# A nanobody against a phosphoesterase

The target was a phosphoesterase from Epsilonproteobacteria.

Target sequence: MKIGVLSDPHRRSDLQQAAIDTLLERGAEYLLHAGDLCIEENLRQLEAAGVPYAAVFGNNDRALHSLSDRYRIKAEPWYFKLRDLKVKMMHLPYYLSPDTDLVIYGHTHRFAAEMKGKTLFLNPGEICAREKPLSECVLLEQEAERWIVHRLYRDPGEKEWQEESIEFNGELGMEN

Starting nanobody, numbered sequentially rather than by an antibody scheme: EVQLVESGGGLVQAGGSLRLSCVASGITISDTVMAWYRQPPGNERDWVATIYGDKIGYADSVKGRFTVSRDNAKNTLYLQMNSLEPEDTATYYCWDVDRNIWGQGTLVTVSS

Modelled complex:
């Protein structure tokens, strides 16, 4: 199963569209968005991608709260399943119990991937390239208890995406 | 220089109480995500509590016994620990999640 994971585009819809395009090209079957979309265009892009998506509101998304009936966006923390995979998604990392298979958060604008027991904690970094000159997203592969986290990043002025991959085995919790 | 300094740890009997403090210097913690973690002897670091404005989260093992709070005037994070159990024995750390800054830790030992 291949999952595209995004966060913190803020008002950079141009950078979000590029991230969605590369995730779809790489075979993402779902798009999970950890928030701070800020403007409706970013929700429209998720909907137009043509794959199932889910988003949570970030701390800068107050203007979007009236749109929760139109788009698949909910208040954090949001618990749901992708097939048999239990997911908790939030923007603010305020409920950090390892109570699911996958915990996704945003807010810090820093990429992070860590196994705690059987739970993968993932922050996909920032699309908006505000805290550093890199636009970031993640393609996540999951099979059985094995995870591959593909951190995708690029300079906003460049077309090409760079990739760094980390493998986790749920049984051993090892990082490649 | 930027620091988080925990204090208030010590030895306490089961059923007792302690209040931990985390004093920040060189940064202001009023508008950041702040957390308490603990590391039991010989174990991984475990999440305890997080606070950001009105959003507060607690680990299931401490709900109803521990209370996180913040005093913005003193730039200090608190953890009030009541009804302590031997399983609460750990080194307790505060963490500025936004800045990724950890304190040095304070040891809490709960005797039965």
């Amino acid at each position: 199963m291949k999952i595209g994971v995004l966060s913190d585009p803020h008002r950079r819809s141009d950078l979000q569209q590029a991230a969605i395009d590369t995730l779809l090209e790489r075979g993402a079957e779902y798009l999970l968005h950890a928030g701070d979309l800020c403007i409706e265009e970013n929700l429209r892009q998720l909907e137009a991608a043509g794959v199932p998506y889910a988003a949570v509101f970030g701390n800068n998304d107050r203007a979007l709260h009236s749109l929760s009936d139109r788009y698949r966006i909910k208040a954090e923390p949001w618990y749901f399943k992708l097939r048999d995979l239990k997911v908790k998604m939030m923007h603010l990392p305020y409920y950090l119990s390892p109570d699911t298979d996958l915990v996704i958060y945003g807010h810090t604008h820093r990429f992070a991937a860590e196994m705690k027991g059987k739970t993968l904690f993932l922050n996909p970094g920032e699309i908006c390239a505000r805290e550093k000159p890199l636009s970031e997203c993640v393609l996540l592969e999951q099979e059985a208890e094995r995870w591959i986290v593909h951190r995708l990043y690029r300079d906003p002025g460049e077309k090409e995406w760079q990739e760094e991959s980390i493998e986790f085995n749920g049984e051993l919790g090892m990082e490649n | 220089e930027v620091q988080l300094v925990e204090s208030g740890g010590g030895l306490v009997q089961a059923g007792g109480s302690l209040r931990l403090s985390c004093v920040a210097s060189g940064i202001t913690i009023s508008d950041t995500v702040m957390a308490w973690y603990r590391q039991p002897p010989g174990n991984e670091r475990d999440w305890v509590a997080t606070i950001y404005g009105d959003k507060i989260g607690y680990a299931d093992s401490v709900k109803g016994r521990f209370t996180v709070s913040r005093d913005n005037a003193k730039n200090t994070l608190y953890l009030q620990m009541n009804s302590l159990e031997p399983e609460d024995t750990a080194t307790y750390y505060c963490w500025d999640v936004d800045r990724n800054i950890w304190g040095q830790g304070t040891l809490v030992t709960v005797s039965s």

None of these binders was made or assayed; all structures and binding effects are predictions.

## The CDRs along the target's 92–94 loop and His107

The first design mutated binder tyrosine 52 to histidine, and predicted binding was greatly reduced. Tyr52, in CDR2, had rested against target Leu92. The mutant could not be placed reliably, leaving the cause unclear, and the starting nanobody remained the reference, the best design so far.

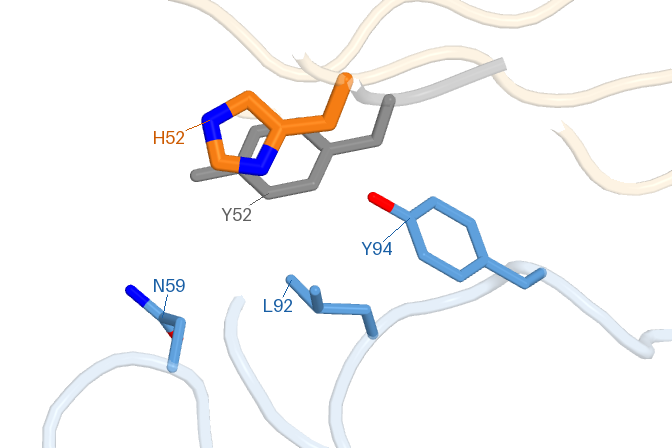
Tyrosine 52 (gray) to histidine (orange), with target Asn59, Leu92 and Tyr94 (blue). Throughout, dashed lines are the polar contacts of just the one model drawn; the description keeps to bonds found in a majority of the models.

Mutating valine 33 to proline, threonine 50 to histidine and aspartate 98 to serine together was computed to be very unfavorable. Val33 in CDR1 had touched target Pro93, Thr50 in CDR2 had met target Tyr94, and Asp98 in CDR3 had hydrogen-bonded to target His107 and Arg110. No dependable complex emerged, and no single mutation could be blamed.

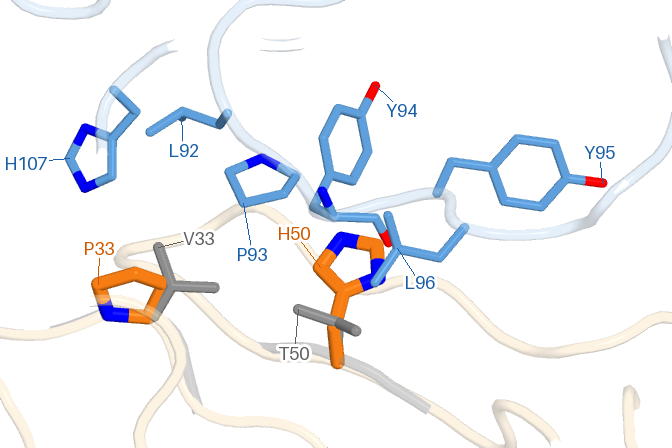
Threonine 50 to histidine and valine 33 to proline, overlaid on the reference pose near target Pro93 and Tyr94.

Changing aspartate 31 to serine reduced predicted binding. Neither residue at this CDR1 position made a lasting contact with the target, so the contacts did not explain the loss.

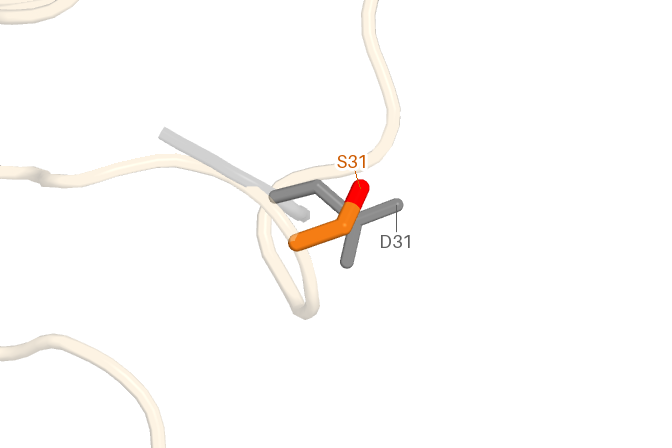
Aspartate 31 to serine, with no target residue close enough to draw.

With aspartate 98 mutated to glutamate, predicted binding was sharply reduced. Glu98 kept the hydrogen bond to target His107 and lay against it, while binder Val97 gained contact with target Pro93. However, the backbone hydrogen bond linking position 98 to target Arg110 disappeared. Since the charge was the same, the extra methylene may have disturbed the fit of CDR3.

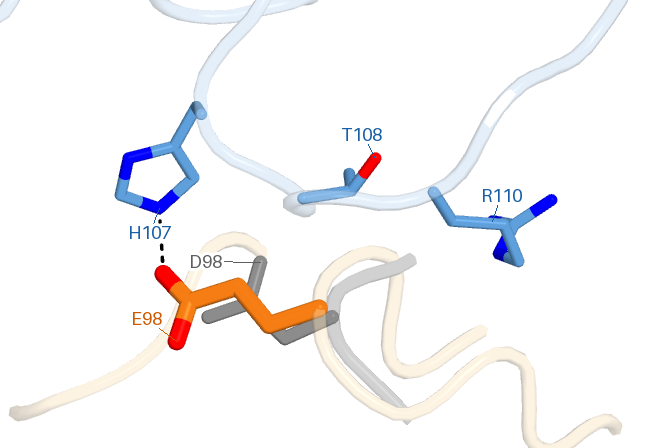
Aspartate 98 to glutamate, with target His107, Thr108 and Arg110.

The next design combined threonine 50 to valine, isoleucine 56 to phenylalanine and aspartate 98 to glutamine, and was computed to be strongly unfavorable. Thr50 had leaned on target Tyr94, Ile56 had only grazed it, and Asp98 had supplied its hydrogen bonds. Without a trustworthy model of the new complex, the effects could not be separated.

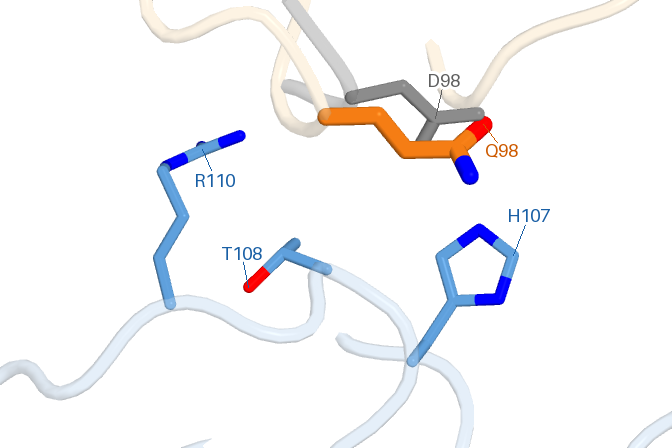
Aspartate 98 to glutamine, overlaid on the reference pose beside target His107, Thr108 and Arg110.

Mutating aspartate 31 to serine, threonine 32 to serine and threonine 50 to alanine improved predicted binding, and this design became the reference. Positions 31 and 32 had no persistent target contact before or after, whereas Ala50 still met target Tyr94. A smaller, nonpolar side chain may have suited that ring, but the gain belonged to the set, which included a mutation that had been unfavorable alone.

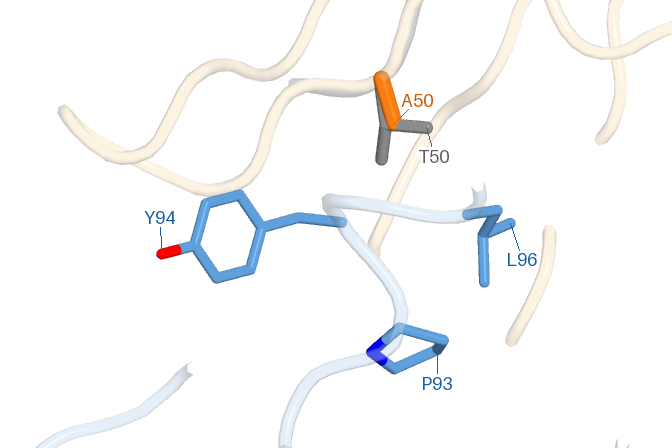
Threonine 50 to alanine, with target Pro93, Tyr94 and Leu96.

## CDR2 beside target Leu92 and Glu76

On this new background, tyrosine 52 to histidine left predicted binding essentially unchanged and was not kept. His52 preserved the contact with target Leu92, which binder Val33 now also reached. The same mutation had been very costly in the starting nanobody, so its effect apparently depended on the surrounding residues.

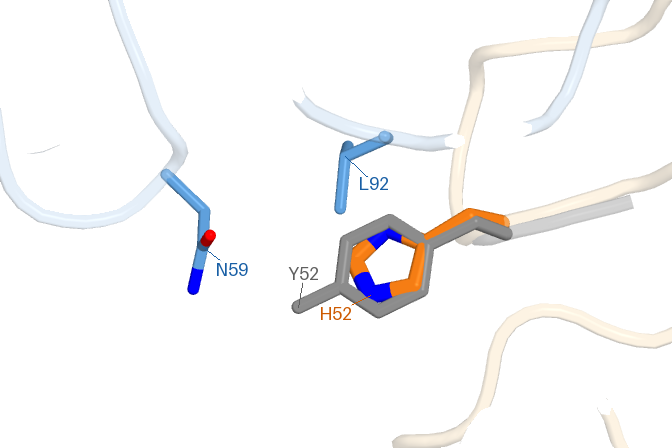
Tyrosine 52 to histidine, with target Asn59 and Leu92.

Tyrosine 52 to phenylalanine was computed to be roughly neutral, and the reference stood. Phenylalanine lay against target Leu92 as tyrosine had, suggesting that the hydroxyl added little to this packing.

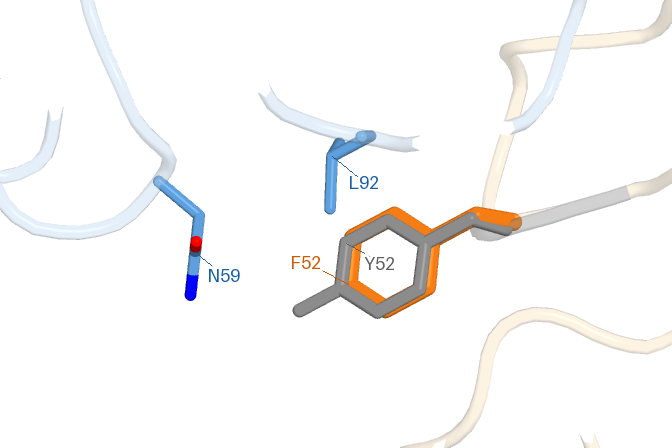
Tyrosine 52 to phenylalanine, beside target Asn59 and Leu92.

When tyrosine 52 was mutated to glutamate, predicted binding was greatly reduced. No convincing binding mode was found. Trading a ring for a carboxylate probably suited neither the hydrophobic target Leu92 nor the nearby acidic target Glu76.

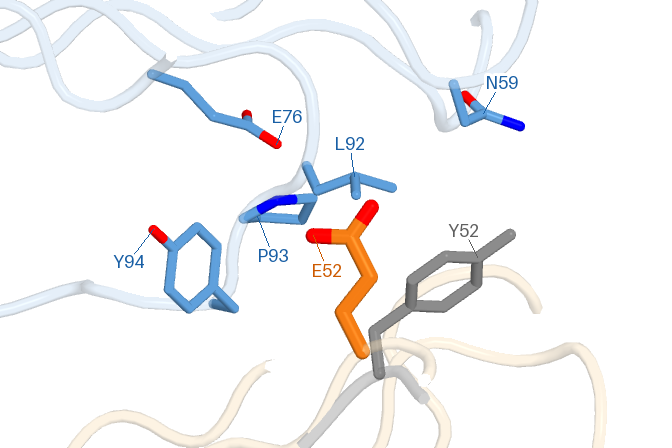
Tyrosine 52 to glutamate, overlaid on the reference pose near target Glu76, Leu92 and Tyr94.

Mutating lysine 55 to leucine was computed to be unfavorable. Lys55 had formed a salt bridge with target Glu76 while lying against target Leu92 and Tyr94, and leucine retained only the Tyr94 contact. Lysine seemed to do two jobs, pairing its charged tip while packing its long aliphatic stem.

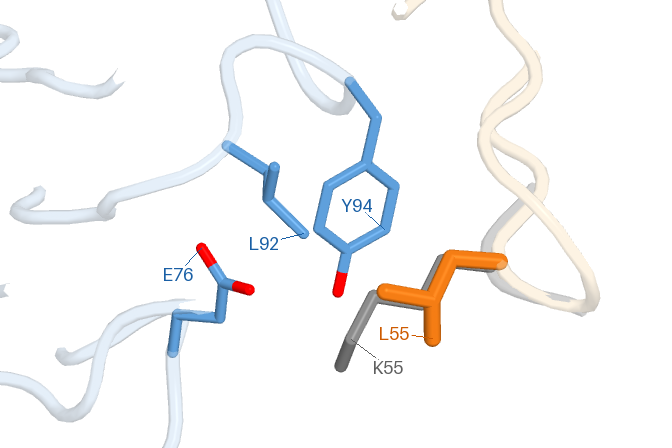
Lysine 55 to leucine, with target Glu76, Leu92 and Tyr94.

A design carrying tyrosine 52 to asparagine, lysine 55 to tryptophan and tyrosine 58 to glutamate showed much reduced predicted binding. It removed the ring on target Leu92, the charge paired with target Glu76, and a tyrosine that had brushed target Tyr95. Any of these could have mattered, and the mutant's placement was too uncertain to interpret.

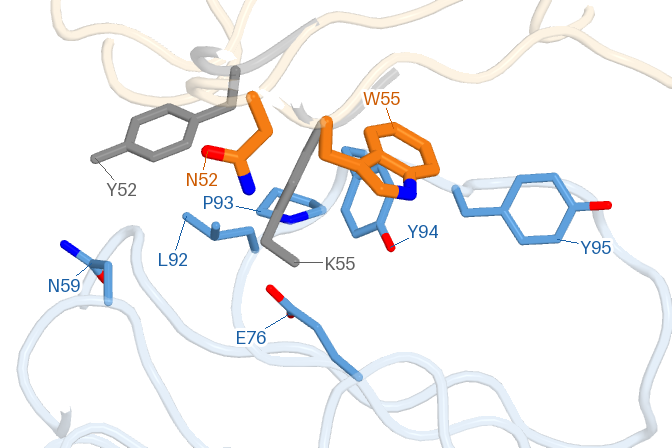
Lysine 55 to tryptophan and tyrosine 52 to asparagine, overlaid on the reference pose near target Glu76, Leu92 and Tyr94.

## Around target Arg110, Pro93 and Tyr94

After mutation of arginine 99 to tyrosine, predicted binding was about unchanged, and the reference kept its arginine. Arg99 in CDR3 had only skimmed target Arg110, and tyrosine found no stable partner, consistent with a peripheral position.

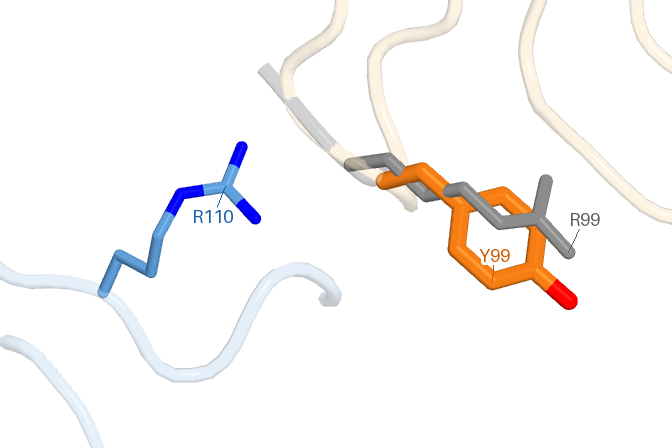
Arginine 99 to tyrosine, with target Arg110.

Valine 97 to isoleucine was computed to be favorable and was carried into the reference. Like valine, Ile97 sat against target Pro93 and made a backbone hydrogen bond with target Arg110, while binder Val33 gained contact with target Tyr94. The added carbon may have tightened the hydrophobic packing while preserving the beta-branched shape.

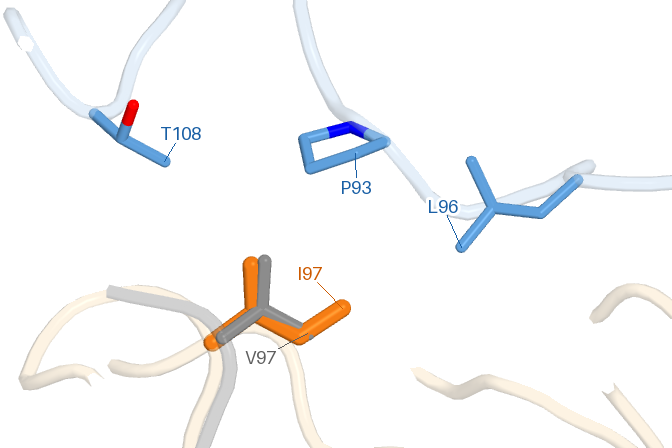
Valine 97 to isoleucine, with target Pro93, Leu96 and Thr108.

Changing alanine 50 to glycine improved predicted binding, giving a new reference. The alanine methyl had rested on target Tyr94, whereas glycine hardly reached it, so added contact was not the explanation. Removing the side chain perhaps gave the target loop room to settle, or relaxed the binder's backbone.

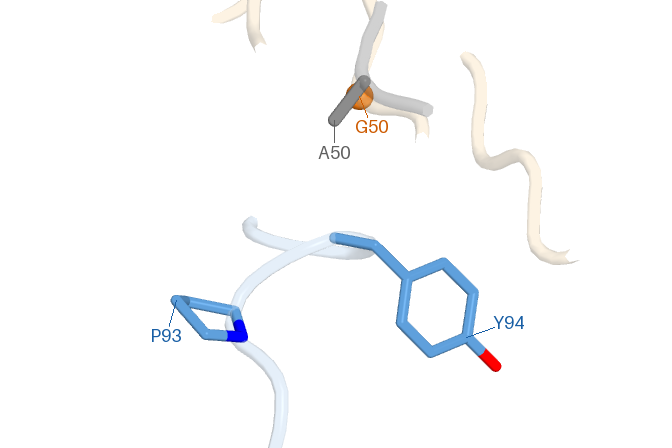
Alanine 50 to glycine, with target Pro93 and Tyr94.

Together, tyrosine 52 to methionine, aspartate 98 to serine and asparagine 100 to arginine greatly reduced predicted binding. The nanobody shifted on the target. Met52 met target Glu76 and Tyr94 instead of Leu92, and Ser98 lost the aspartate's hydrogen bonds, scarcely reaching target His107. Whereas Asn100 had lain against target Arg110, Arg100 touched target His107, hydrogen-bonded to the backbone of target Thr108 and formed a salt bridge with target Glu131, though close to the like charge of target Arg130.

Elsewhere, binder Trp47 gained packing and a backbone hydrogen bond with target Tyr94, and binder Trp95 reached target Pro93. But binder Val33 left that proline, and framework Glu44 and Arg45 lost their bonds to target Lys116. The new contacts apparently did not compensate for the old, although no one mutation could be held responsible.

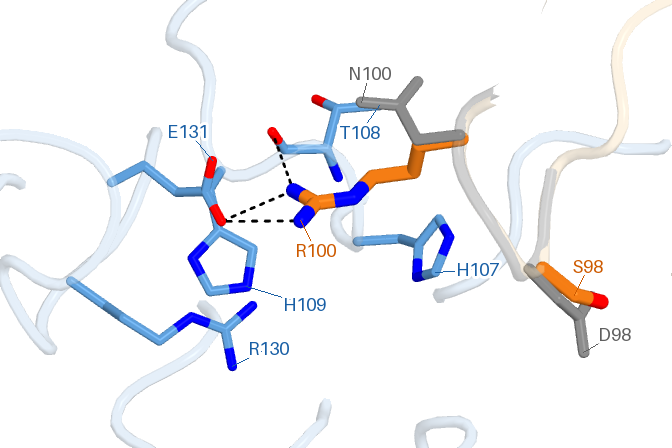
Asparagine 100 to arginine and aspartate 98 to serine, with the reference overlaid on the new pose near target His107, Thr108, Arg130 and Glu131.

Mutating glycine 57 to asparagine was computed to be unfavorable. Gly57 in CDR2 had made only glancing contact with target Tyr94 and Tyr95, and asparagine packed against both. The contacts alone did not explain the loss, though crowding or the burial of a polar amide was possible.

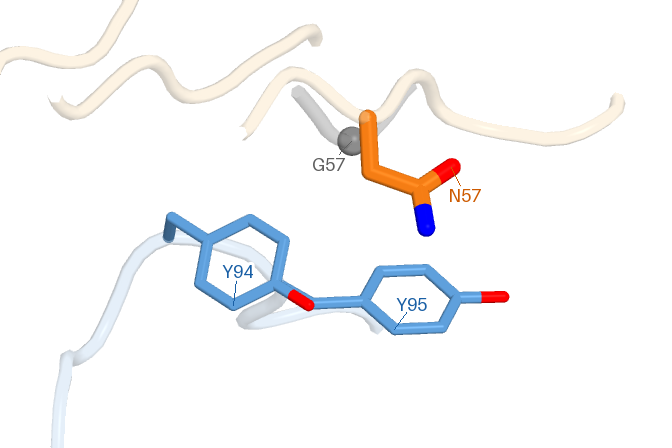
Glycine 57 to asparagine, with target Tyr94 and Tyr95.

With valine 33 mutated to leucine, predicted binding was strongly reduced. Val33 had spanned target Leu92, Pro93 and Tyr94, but leucine missed Tyr94. Binder Ile97 also lost its packing with target Pro93, as did Asp98 with target His107, and binder Glu44 came near the similarly charged target Glu114. The longer side chain may have wedged the surfaces apart.

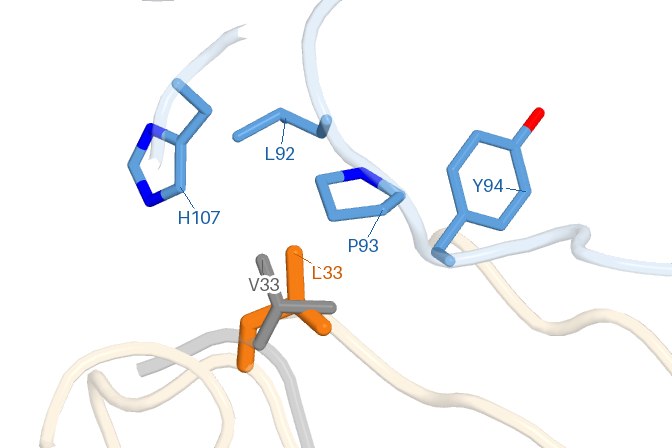
Valine 33 to leucine, with target Leu92, Pro93, Tyr94 and His107.

## The whole interface

The best design carried aspartate 31 to serine, threonine 32 to serine, threonine 50 to glycine (by way of alanine) and valine 97 to isoleucine. Its predicted binding was greatly improved over the start, and its interface was modelled with confidence.

Final sequence: EVQLVESGGGLVQAGGSLRLSCVASGITISSSVMAWYRQPPGNERDWVAGIYGDKIGYADSVKGRFTVSRDNAKNTLYLQMNSLEPEDTATYYCWDIDRNIWGQGTLVTVSS

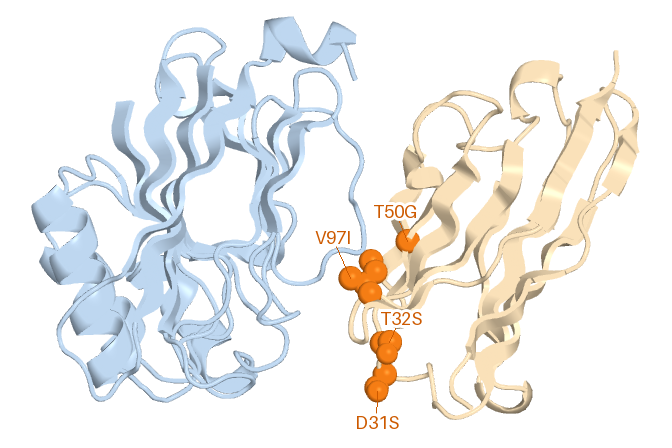
The final complex, with the target pale blue, the binder pale orange and side chains that differ from the start as orange spheres.

The predictions favored a binder fitted closely around the target loop from Leu92 to Ser97. That meant valine rather than leucine at binder position 33, isoleucine at 97 against target Pro93, and glycines at 50 and 57 beside target Tyr94. Position 52 did best with an aromatic ring against target Leu92: tyrosine and phenylalanine were comparable, while histidine depended on the background.

Around this core, the predictions favored Lys55 for its salt bridge to target Glu76, and Asp98 for its hydrogen bonds with target His107 and Arg110. Binder Asn100 also rested on target Arg110, but was never varied alone. In the framework, Trp47 covered target Tyr95, Leu96 and Ser97, while Glu44, Arg45 and Asp46 held target Lys116 through salt bridges and a backbone hydrogen bond; none of these was mutated.

The computed results argued against added bulk at 33 or 57, glutamate at 52, loss of the lysine at 55, and a longer acid at 98. New contacts were no guarantee of better predicted binding, especially when established ones were lost.